The target is the alkylhydroperoxidase AhpD family core domain protein from Bacteria, and the binder is a nanobody, a single-domain antibody. Residues in both are numbered sequentially along the chains shown here, not by an antibody numbering scheme.

Target sequence: MSEFTLQTPDTAPGAARALLQGAQKQMGFVPNLYANLANAPAALEAYFGLSSQFDKTSFNPVERQVVLLTASVENGCEFCVAAHSMIARKMAKAPDDVVDALRNRTTVPDARLQALSSFTRSMVKERGWVAGAPLEAFLKAGFTHQQALEVVLGVSMKTLSNYANHLTGTLTNKEFSGEAWHRPA
Starting nanobody: QVQLQESGGGLVQPGGSLRLSCSASGSDYFIGPMGWYRQALGKQRELVANIAFAGKTNYIDSVKGRFTISRDNAKNMVYLQMNSLKPEDTAVYFCNAGVSRGFFGPHADEYWGQGTQVTVSS

Structure prediction before any mutation:
Amino acid sequence: MSEFTLQTPDTAPGAARALLQGAQKQMGFVPNLYANLANAPAALEAYFGLSSQFDKTSFNPVERQVVLLTASVENGCEFCVAAHSMIARKMAKAPDDVVDALRNRTTVPDARLQALSSFTRSMVKERGWVAGAPLEAFLKAGFTHQQALEVVLGVSMKTLSNYANHLTGTLTNKEFSGEAWHRPA
Amino acid sequence: QVQLQESGGGLVQPGGSLRLSCSASGSDYFIGPMGWYRQALGKQRELVANIAFAGKTNYIDSVKGRFTISRDNAKNMVYLQMNSLKPEDTAVYFCNAGVSRGFFGPHADEYWGQGTQVTVSS
Repeated sequence: MSEFTLQTPDTAPGAARALLQGAQKQMGFVPNLYANLANAPAALEAYFGLSSQFDKTSFNPVERQVVLLTASVENGCEFCVAAHSMIARKMAKAPDDVVDALRNRTTVPDARLQALSSFTRSMVKERGWVAGAPLEAFLKAGFTHQQALEVVLGVSMKTLSNYANHLTGTLTNKEFSGEAWHRPA
Repeated sequence: QVQLQESGGGLVQPGGSLRLSCSASGSDYFIGPMGWYRQALGKQRELVANIAFAGKTNYIDSVKGRFTISRDNAKNMVYLQMNSLKPEDTAVYFCNAGVSRGFFGPHADEYWGQGTQVTVSS
């Protein structure tokens, strides 16, 4: 049993109430991540702030989902893998074989996207200590120094959400159940 | 910029049916809620029905059971099936959408179509 309240648009404290109301209006449901983060309104606001800035990066929609999905798989967040799988397929229009490779940790069948995923994975695993060979490989694949920092932004966003979900035991919403994913043992 | 274009309006007898369509076109934006509003001559624009991205619908009482809203997220289309039409349904019908650049944040900019006339008379 989670010790954290699953907040609603009617119960959330402070500034989180309006944020959950807005999310429900747009989506038609409240993602459980947002409901749990709403226990700390500043954390929910920070998550939306990071998400908003990440959407403004130089990455295209598919590349953005490669970063977010890779980080979430590496951190083992079942909620975020399910959610970003759906976003990647349905909204970003990422190829199914790309999404499947990311979920299964197999080779991505696109050399540029594979390089992005490899760098993102290294960023998470090495806690940012990637300035040597991993950065060089990333640049050789055609990415820029700006994009290396934009990967940091995406990893920061997902560290916030992945850790919150681990801490709160967040269950995946029914609306994402078609993309259910389970952390390997 | 997102552009909304309605179609399917027209003249119909009481008891008849019309299907309104609205397409959203433009750059790669996320289209969250979509809906239909109507404005009868001399009245304020009022909500008729809306539908969230995940499909949750909402209707005003006067159209429940007669109108059905639906959407096709792959095509960024919203539809309003209007059955059992009555003279009081006569209005200009406007498509509405909430639009944002990213995944499901709490805020969206509101966009409107130009409207399509629906007239229900003998």

The structures described below are computed models, and the changes in binding are likewise a computational model's predictions rather than experimental observations.

The first variant carries Phe103Tyr, in CDR3 of the nanobody. In the starting design, Phe103 lies against Ile87 and Met91 of the target, two hydrophobic side chains on its helical surface. The modeled complex suggests that Phe103Tyr, versus the starting design, tightens binding to the target. Tyr103 keeps the same two neighbors, so the contacts do not explain the gain; they show only that the added hydroxyl is compatible with this site while the aromatic ring is retained. Phe103Tyr is carried forward, and the variant becomes the baseline.

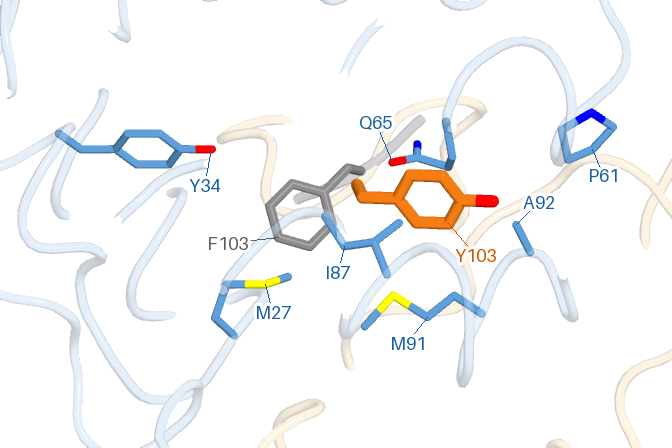
Close-up of Phe103Tyr, with the old side chain in gray, the new one in orange and target residues, including Ile87 and Met91, in blue. Here and below, any dashes link polar atoms that lie close in one sampled model; the description keeps to bonds found in a majority of the models.

The next variant tests Gly102Ala, one position earlier in CDR3. Gly102 has no side chain and makes only slight contact with Asp55 of the target. Predicted binding of the nanobody after Gly102Ala is about on par with that of the baseline, which therefore stays as it was. Ala102 keeps the slight contact with Asp55, while Phe53 of the nanobody additionally reaches Met86 of the target. A methyl group is a small addition, and the likely inference is that this position has room for it but draws little from it.

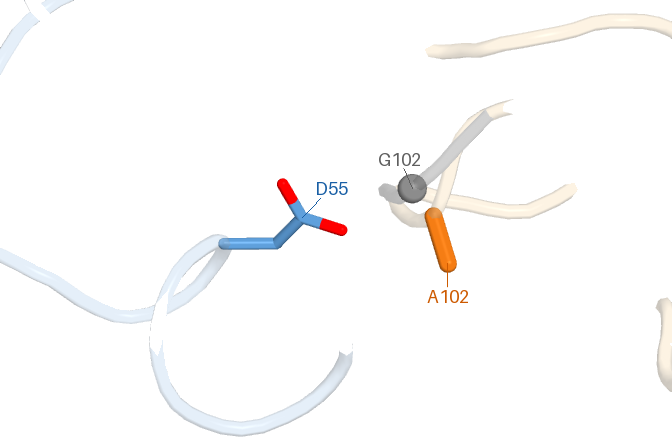
Close-up of Gly102Ala beside Asp55 of the target.

Phe104Tyr alters the CDR3 residue that is most deeply engaged with the target. In the baseline, Phe104 contacts Met27, Tyr34, Met86, Ile87, Met91 and Phe176 of the target, and its backbone hydrogen-bonds to Tyr34. When introduced into this nanobody, Phe104Tyr is predicted to impair binding to the target, and it is not kept. Tyr104 retains the backbone hydrogen bond but touches only Met27, Ile87 and Met91, and the backbone pairing between Phe53 of the nanobody and Gln26 of the target disappears. The surroundings are largely hydrophobic, so a polar hydroxyl probably suits them less well than a plain phenyl ring.

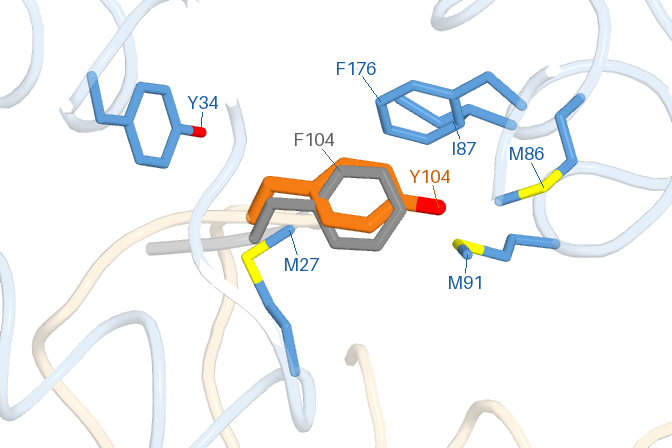
Close-up of Phe104Tyr among target residues Met27, Tyr34, Met86, Ile87, Met91 and Phe176.

Pro106Thr changes a CDR3 proline that rests against Leu19, Gly22 and Phe48 of the target. With Pro106Thr in place, the nanobody appears in the model to underperform the baseline, which is retained. Thr106 still meets Leu19 and Phe48 but no longer Gly22. Elsewhere, Asp28 of the nanobody gains a salt bridge with Arg64 of the target, and Tyr103 leaves Met91 for a hydrogen bond to Tyr47 and contact with His84. These new polar contacts evidently do not compensate in the prediction. One inference is that threonine's hydroxyl is a poorer match than proline's nonpolar ring for a site lined by leucine and phenylalanine.

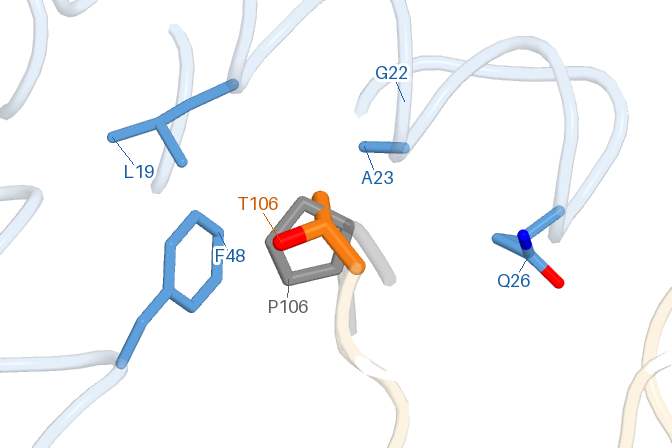
Close-up of Pro106Thr near Leu19, Gly22 and Phe48 of the target.

Two mutations come together in the next variant, Gly32Asn + Ala108Ser. Gly32 lies in CDR1 and Ala108 in CDR3, and both have only marginal contact with Gln26 of the target. As a result of Gly32Asn + Ala108Ser, predicted affinity toward the target is lost by a large margin, and neither mutation is carried forward. Ser108 does form a hydrogen bond to Gln26, whereas Asn32 contributes no more than the glycine did. The whole nanobody shifts on the target, with Tyr103 leaving Met91 and Phe104 leaving Met86. The added hydrogen bond is plainly not enough to offset this, but the pair does not reveal which mutation is responsible.

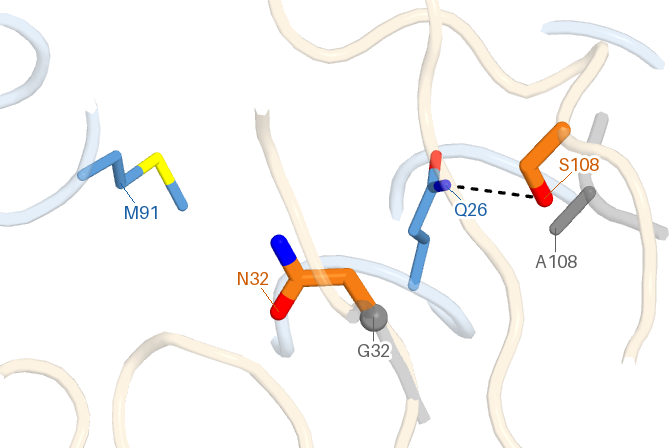
Close-up of Gly32Asn + Ala108Ser, with Gln26 and Met91 of the target.

Phe53Thr replaces an aromatic residue in CDR2. Phe53 lies against Met91 of the target and exchanges a backbone-to-backbone hydrogen bond with Gln26. The modeled complex suggests that Phe53Thr, versus the baseline, loosens binding to the target, so Phe53 remains. The Thr53 side chain hydrogen-bonds to the backbone of Gln26, but the contact with Met91 is gone, and a new contact between Ala52 of the nanobody and Met27 does not make up for it. The likely reason is the loss of a large hydrophobic surface next to methionine.

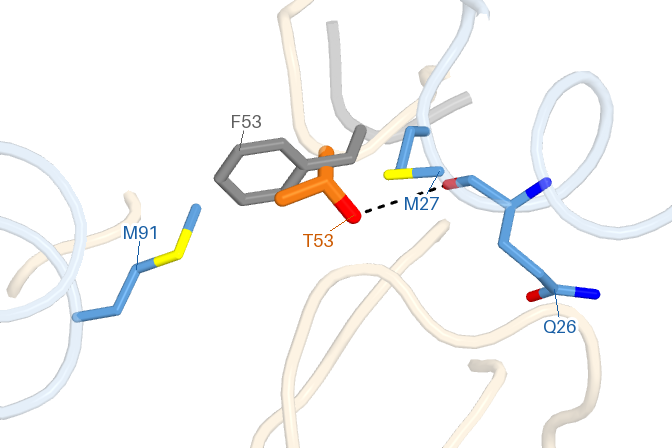
Close-up of Phe53Thr with Gln26, Met27 and Met91 of the target.

Asp28Ser removes a negative charge from CDR1, where Asp28 only grazes Pro61 of the target. Predicted binding of the nanobody after Asp28Ser is worse than that of the baseline, and the mutation is dropped. Ser28 has equally slight contacts, with Pro61 and Met91, but the nanobody settles differently: Phe30 and Tyr103 both leave Met91, the backbone pairing of Phe53 with Gln26 is lost, and Tyr103 turns to Met157. These losses are consistent with the poorer prediction, although the direct contacts of residue 28 do not explain why the shift occurs.

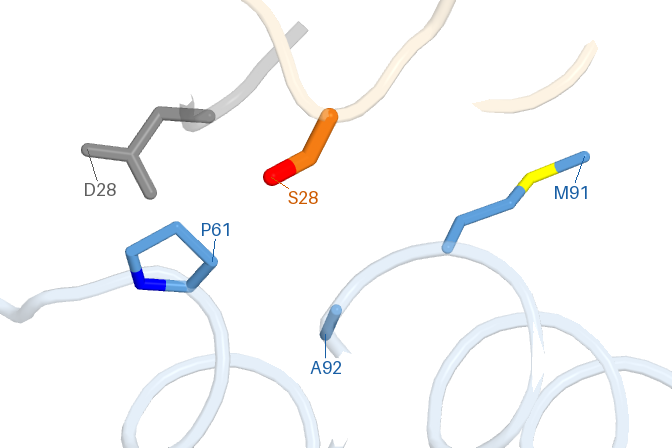
Close-up of Asp28Ser, with the old nanobody laid onto the new pose and target residues Pro61, Met91 and Ala92 drawn.

The next variant combines Phe53Tyr + Phe104Ile. Phe53 supplies the Met91 contact and the backbone pairing with Gln26, while Phe104 occupies the broad hydrophobic site from Met27 to Phe176. When introduced into this nanobody, Phe53Tyr + Phe104Ile is predicted to impair binding to the target severely, and the baseline stands. Tyr53 preserves its predecessor's interactions and adds Met27. Ile104 keeps the backbone hydrogen bond to Tyr34 but loses side-chain contact with Tyr34, Met86 and Phe176, and Tyr103 also leaves Met91. The smaller, non-aromatic isoleucine may fill the site less completely, though the two mutations were not separated.

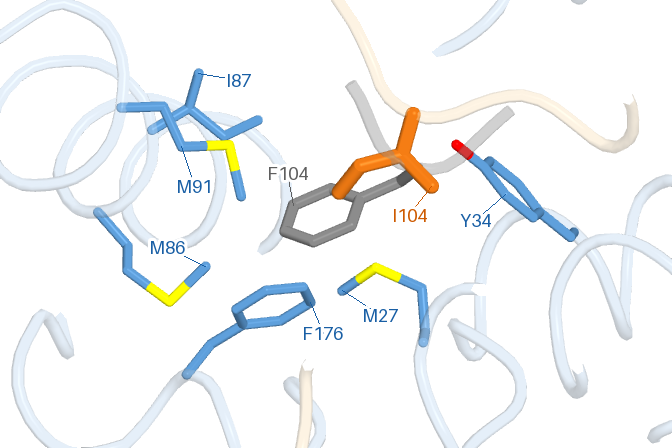
Close-up of Phe104Ile among target residues Met27, Tyr34, Met86, Ile87, Met91 and Phe176.

Gly102Arg returns to the CDR3 glycine beside Asp55 of the target, this time with a long, positively charged side chain. With Gly102Arg in place, the nanobody appears in the model to underperform the baseline, and Gly102 is kept. Arg102 spreads over Phe48, Ser51 and Ser52, so it gains contacts, yet no salt bridge with Asp55 forms. A plausible inference is that burying part of a charged side chain without an ionic partner costs more than the extra contact returns.

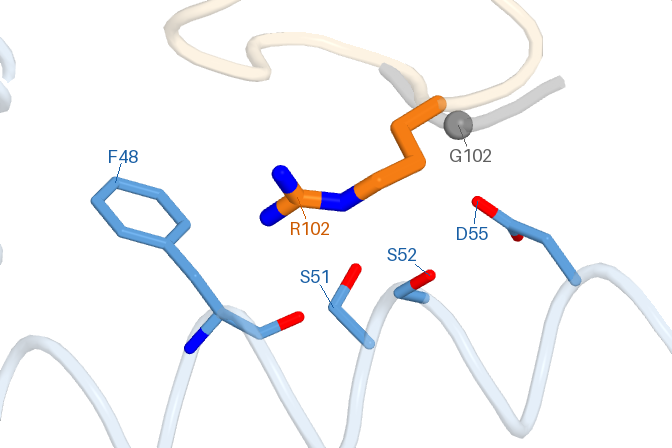
Close-up of Gly102Arg near Phe48, Ser51, Ser52 and Asp55 of the target.

Gly32Asp places an acidic side chain at the CDR1 glycine that lightly touches Gln26 of the target. As a result of Gly32Asp, predicted affinity toward the target is lost, again by a large margin, and the mutation is not carried forward. Asp32 makes only slight contacts, with Gln26 and Met27. The nanobody shifts, and the CDR2 backbone hydrogen bonds from Phe53 to Gln26 and from Ala54 to Met27 both vanish, as does the contact of Ala54 with Phe29. A new backbone hydrogen bond from Arg101 to Arg64 does not compensate. The added charge has no evident partner here, which may be part of the reason.

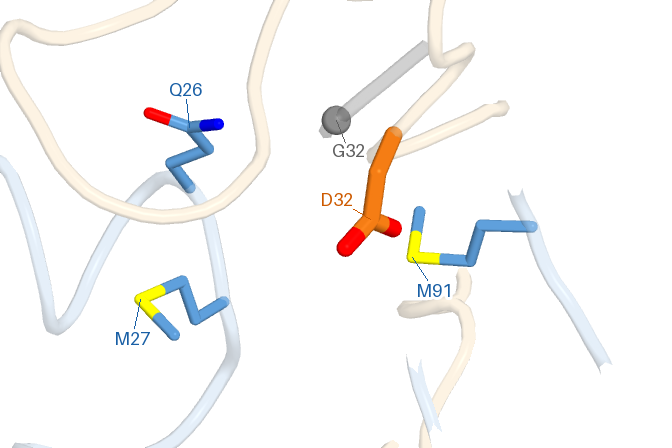
Close-up of Gly32Asp with Gln26, Met27 and Met91 of the target.

Lys56Leu exchanges a charged CDR2 side chain for a hydrophobic one. Lys56 rests against Gly28 of the target. The modeled complex suggests that Lys56Leu, versus the baseline, leaves binding to the target about the same, and the baseline is unchanged. Leu56 makes the same contact with Gly28. Since glycine offers no charge to pair with, the lysine's own charge probably contributes little at this spot.

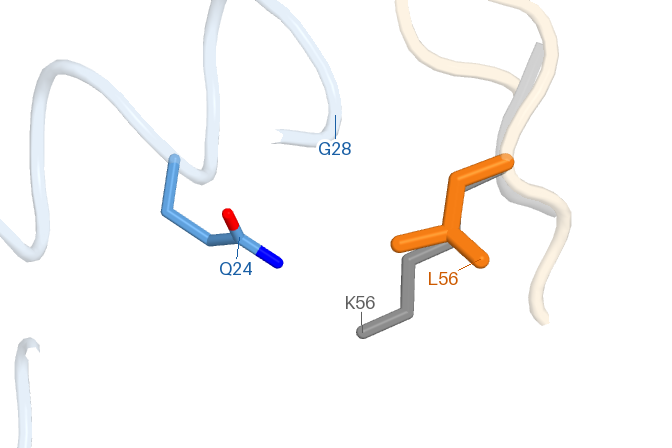
Close-up of Lys56Leu beside Gln24 and Gly28 of the target.

Pro106Trp revisits the proline that contacts Leu19, Gly22 and Phe48 of the target, now with a much larger aromatic side chain. Predicted binding of the nanobody after Pro106Trp is far worse than that of the baseline, so Pro106 stays. Trp106 touches Leu19 and Phe48 but, like threonine, loses Gly22. Nearby, Phe104 gives up its backbone hydrogen bond to Tyr34 and its contact with Met86, and Tyr103 moves from Met91 to His84 and Met157. The bulk of tryptophan is probably too great for this site and disturbs its neighbors in the loop.

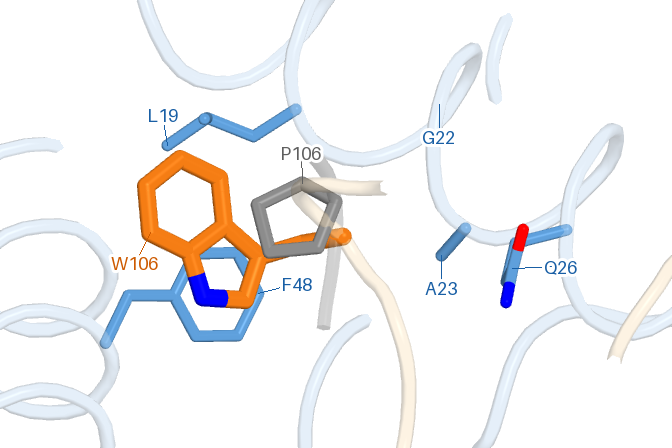
Close-up of Pro106Trp near Leu19, Gly22, Ala23, Gln26 and Phe48 of the target.

Arg101Gly removes a CDR3 side chain that lies along Asp55 of the target. When introduced into this nanobody, Arg101Gly is predicted to impair binding to the target, and Arg101 is retained. Gly101 scarcely meets Asp55. Tyr103 loses both Ile87 and Met91, and Phe30 also leaves Met91, while Tyr29, Ile31 and Ala52 pick up contacts with Pro61, Met91 and Met27 respectively. A reasonable inference is that a positive side chain is favorable beside the acidic Asp55.

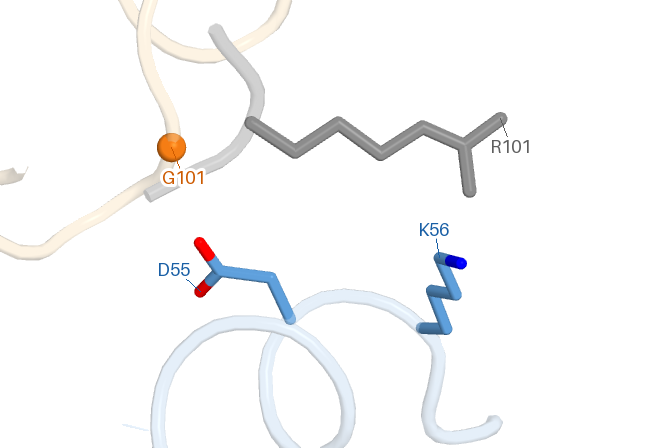
Close-up of Arg101Gly with Asp55 and Lys56 of the target.

Arg101Leu tests the same position with a side chain that has bulk but no charge, again in place of the arginine lying along Asp55. With Arg101Leu in place, the nanobody appears in the model to underperform the baseline by a wide margin, and the mutation is rejected. Leu101 has little contact with Asp55, and the backbone hydrogen bonds of Phe53 with Gln26 and Ala54 with Met27 are lost. New contacts from Tyr29 to Arg64 and from Ile31 to Met91 do not restore the balance. Hydrophobic bulk evidently does not replace arginine, which fits the inference about charge.

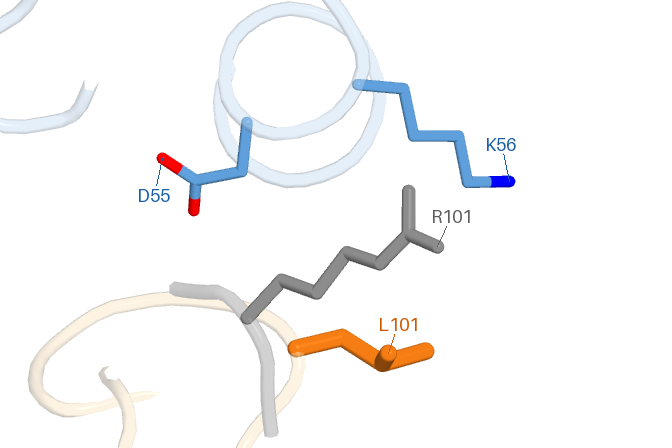
Close-up of Arg101Leu with Asp55 and Lys56 of the target.

Pro33Leu changes a CDR1 proline that sits against Gln26 of the target. As a result of Pro33Leu, predicted affinity toward the target is gained, and the gain is large. Leu33 reaches Lys25 as well as Gln26, and its backbone makes two hydrogen bonds with Gln26, one of them to that residue's own backbone. Asp28 also gains a salt bridge with Arg64. Leucine offers a longer hydrophobic side chain and, without proline's ring, a backbone freer to hydrogen-bond, which probably accounts for much of the change. Pro33Leu joins Phe103Tyr in the new baseline.

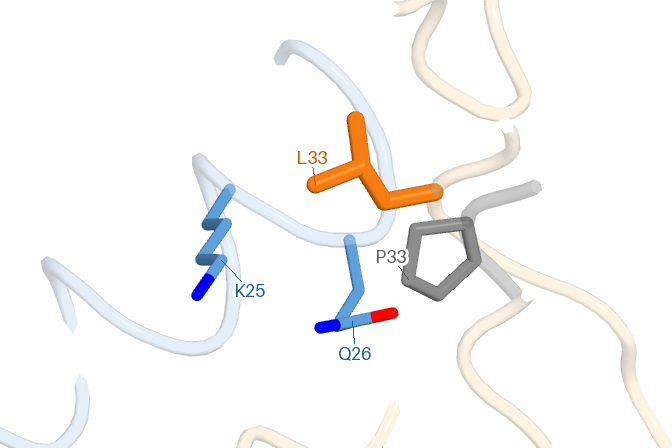
Close-up of Pro33Leu with Lys25 and Gln26 of the target.

The next variant combines Gly102Ala + Gly105Ser, both in CDR3. In this baseline, the backbone of Gly102 hydrogen-bonds to Asp55 of the target, and Gly105 grazes Ala23, Gln26 and Phe48. The modeled complex suggests that Gly102Ala + Gly105Ser, versus the baseline, tightens binding to the target. Ala102 has only slight contact with Ser51 and Asp55, and Ser105 with Gln26. Pro106 gains Ala23, but the Asp28 salt bridge with Arg64, the contact of Phe30 with Met91 and that of Arg101 with Asp55 are all lost. The contacts therefore do not explain the improvement. Gly102Ala was neutral in the earlier baseline, but that does not settle how the credit divides here. Both mutations are carried forward.

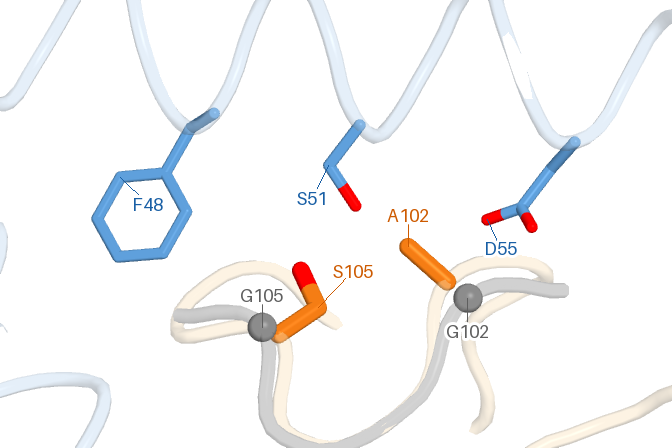
Close-up of Gly102Ala + Gly105Ser near Phe48, Ser51 and Asp55 of the target.

This last variant is the overall best. It carries Phe103Tyr + Pro33Leu + Gly102Ala + Gly105Ser and is predicted to bind far better than the starting design.

Final nanobody: QVQLQESGGGLVQPGGSLRLSCSASGSDYFIGLMGWYRQALGKQRELVANIAFAGKTNYIDSVKGRFTISRDNAKNMVYLQMNSLKPEDTAVYFCNAGVSRAYFSPHADEYWGQGTQVTVSS

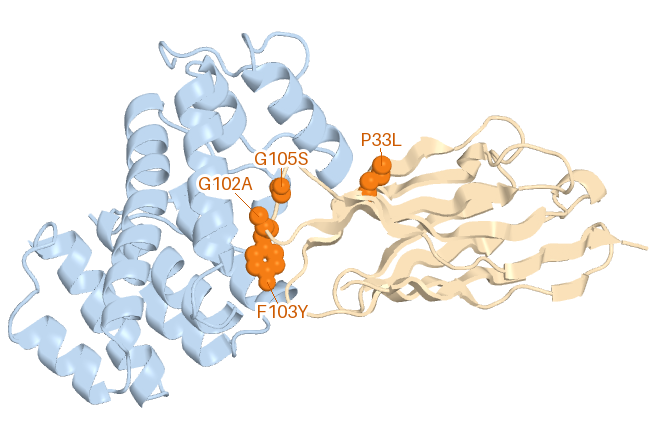
The whole final complex, with the target in pale blue, the nanobody in pale orange and the side chains that differ from the start as orange spheres.

Taken together, the predictions favor a nanobody that meets this target with hydrophobic side chains while keeping its backbone paired to the segment around Gln26 and Met27. Position 104 calls for phenylalanine, which in the final model lies among Met27, Ile87, Met91 and Phe176; tyrosine is predicted to be worse, and isoleucine fares badly in a pair that leaves its own share uncertain. Position 53 also favors phenylalanine over threonine, while tyrosine there was tried only in that same pair. Position 103 accepts an aromatic ring with a hydroxyl, beside Ile87 and Met91. Position 33 gives the clearest gain, with leucine bonded to Gln26 through its backbone.

Position 106 needs something compact and nonpolar against Leu19, Gly22 and Phe48, since both threonine and tryptophan are predicted to weaken binding. Position 102 should stay small: alanine is tolerated, whereas arginine is not favored. Arginine at 101 is preferred to glycine or leucine, although its contact with Asp55 is absent from the final model, so its role remains partly open. Aspartate at 28 is preferred to serine, for reasons the contacts leave unclear, and position 56 accepts either lysine or leucine.

What the predictions advise against most strongly is an acidic side chain at position 32; asparagine there is also suspect, though it was tested only alongside Ala108Ser. The separate effects of serine at 105 and at 108 remain unresolved. More generally, an added contact or hydrogen bond is a poor bargain when it shifts the nanobody and costs it the CDR2 backbone pairing or the hydrophobic contacts around Met91.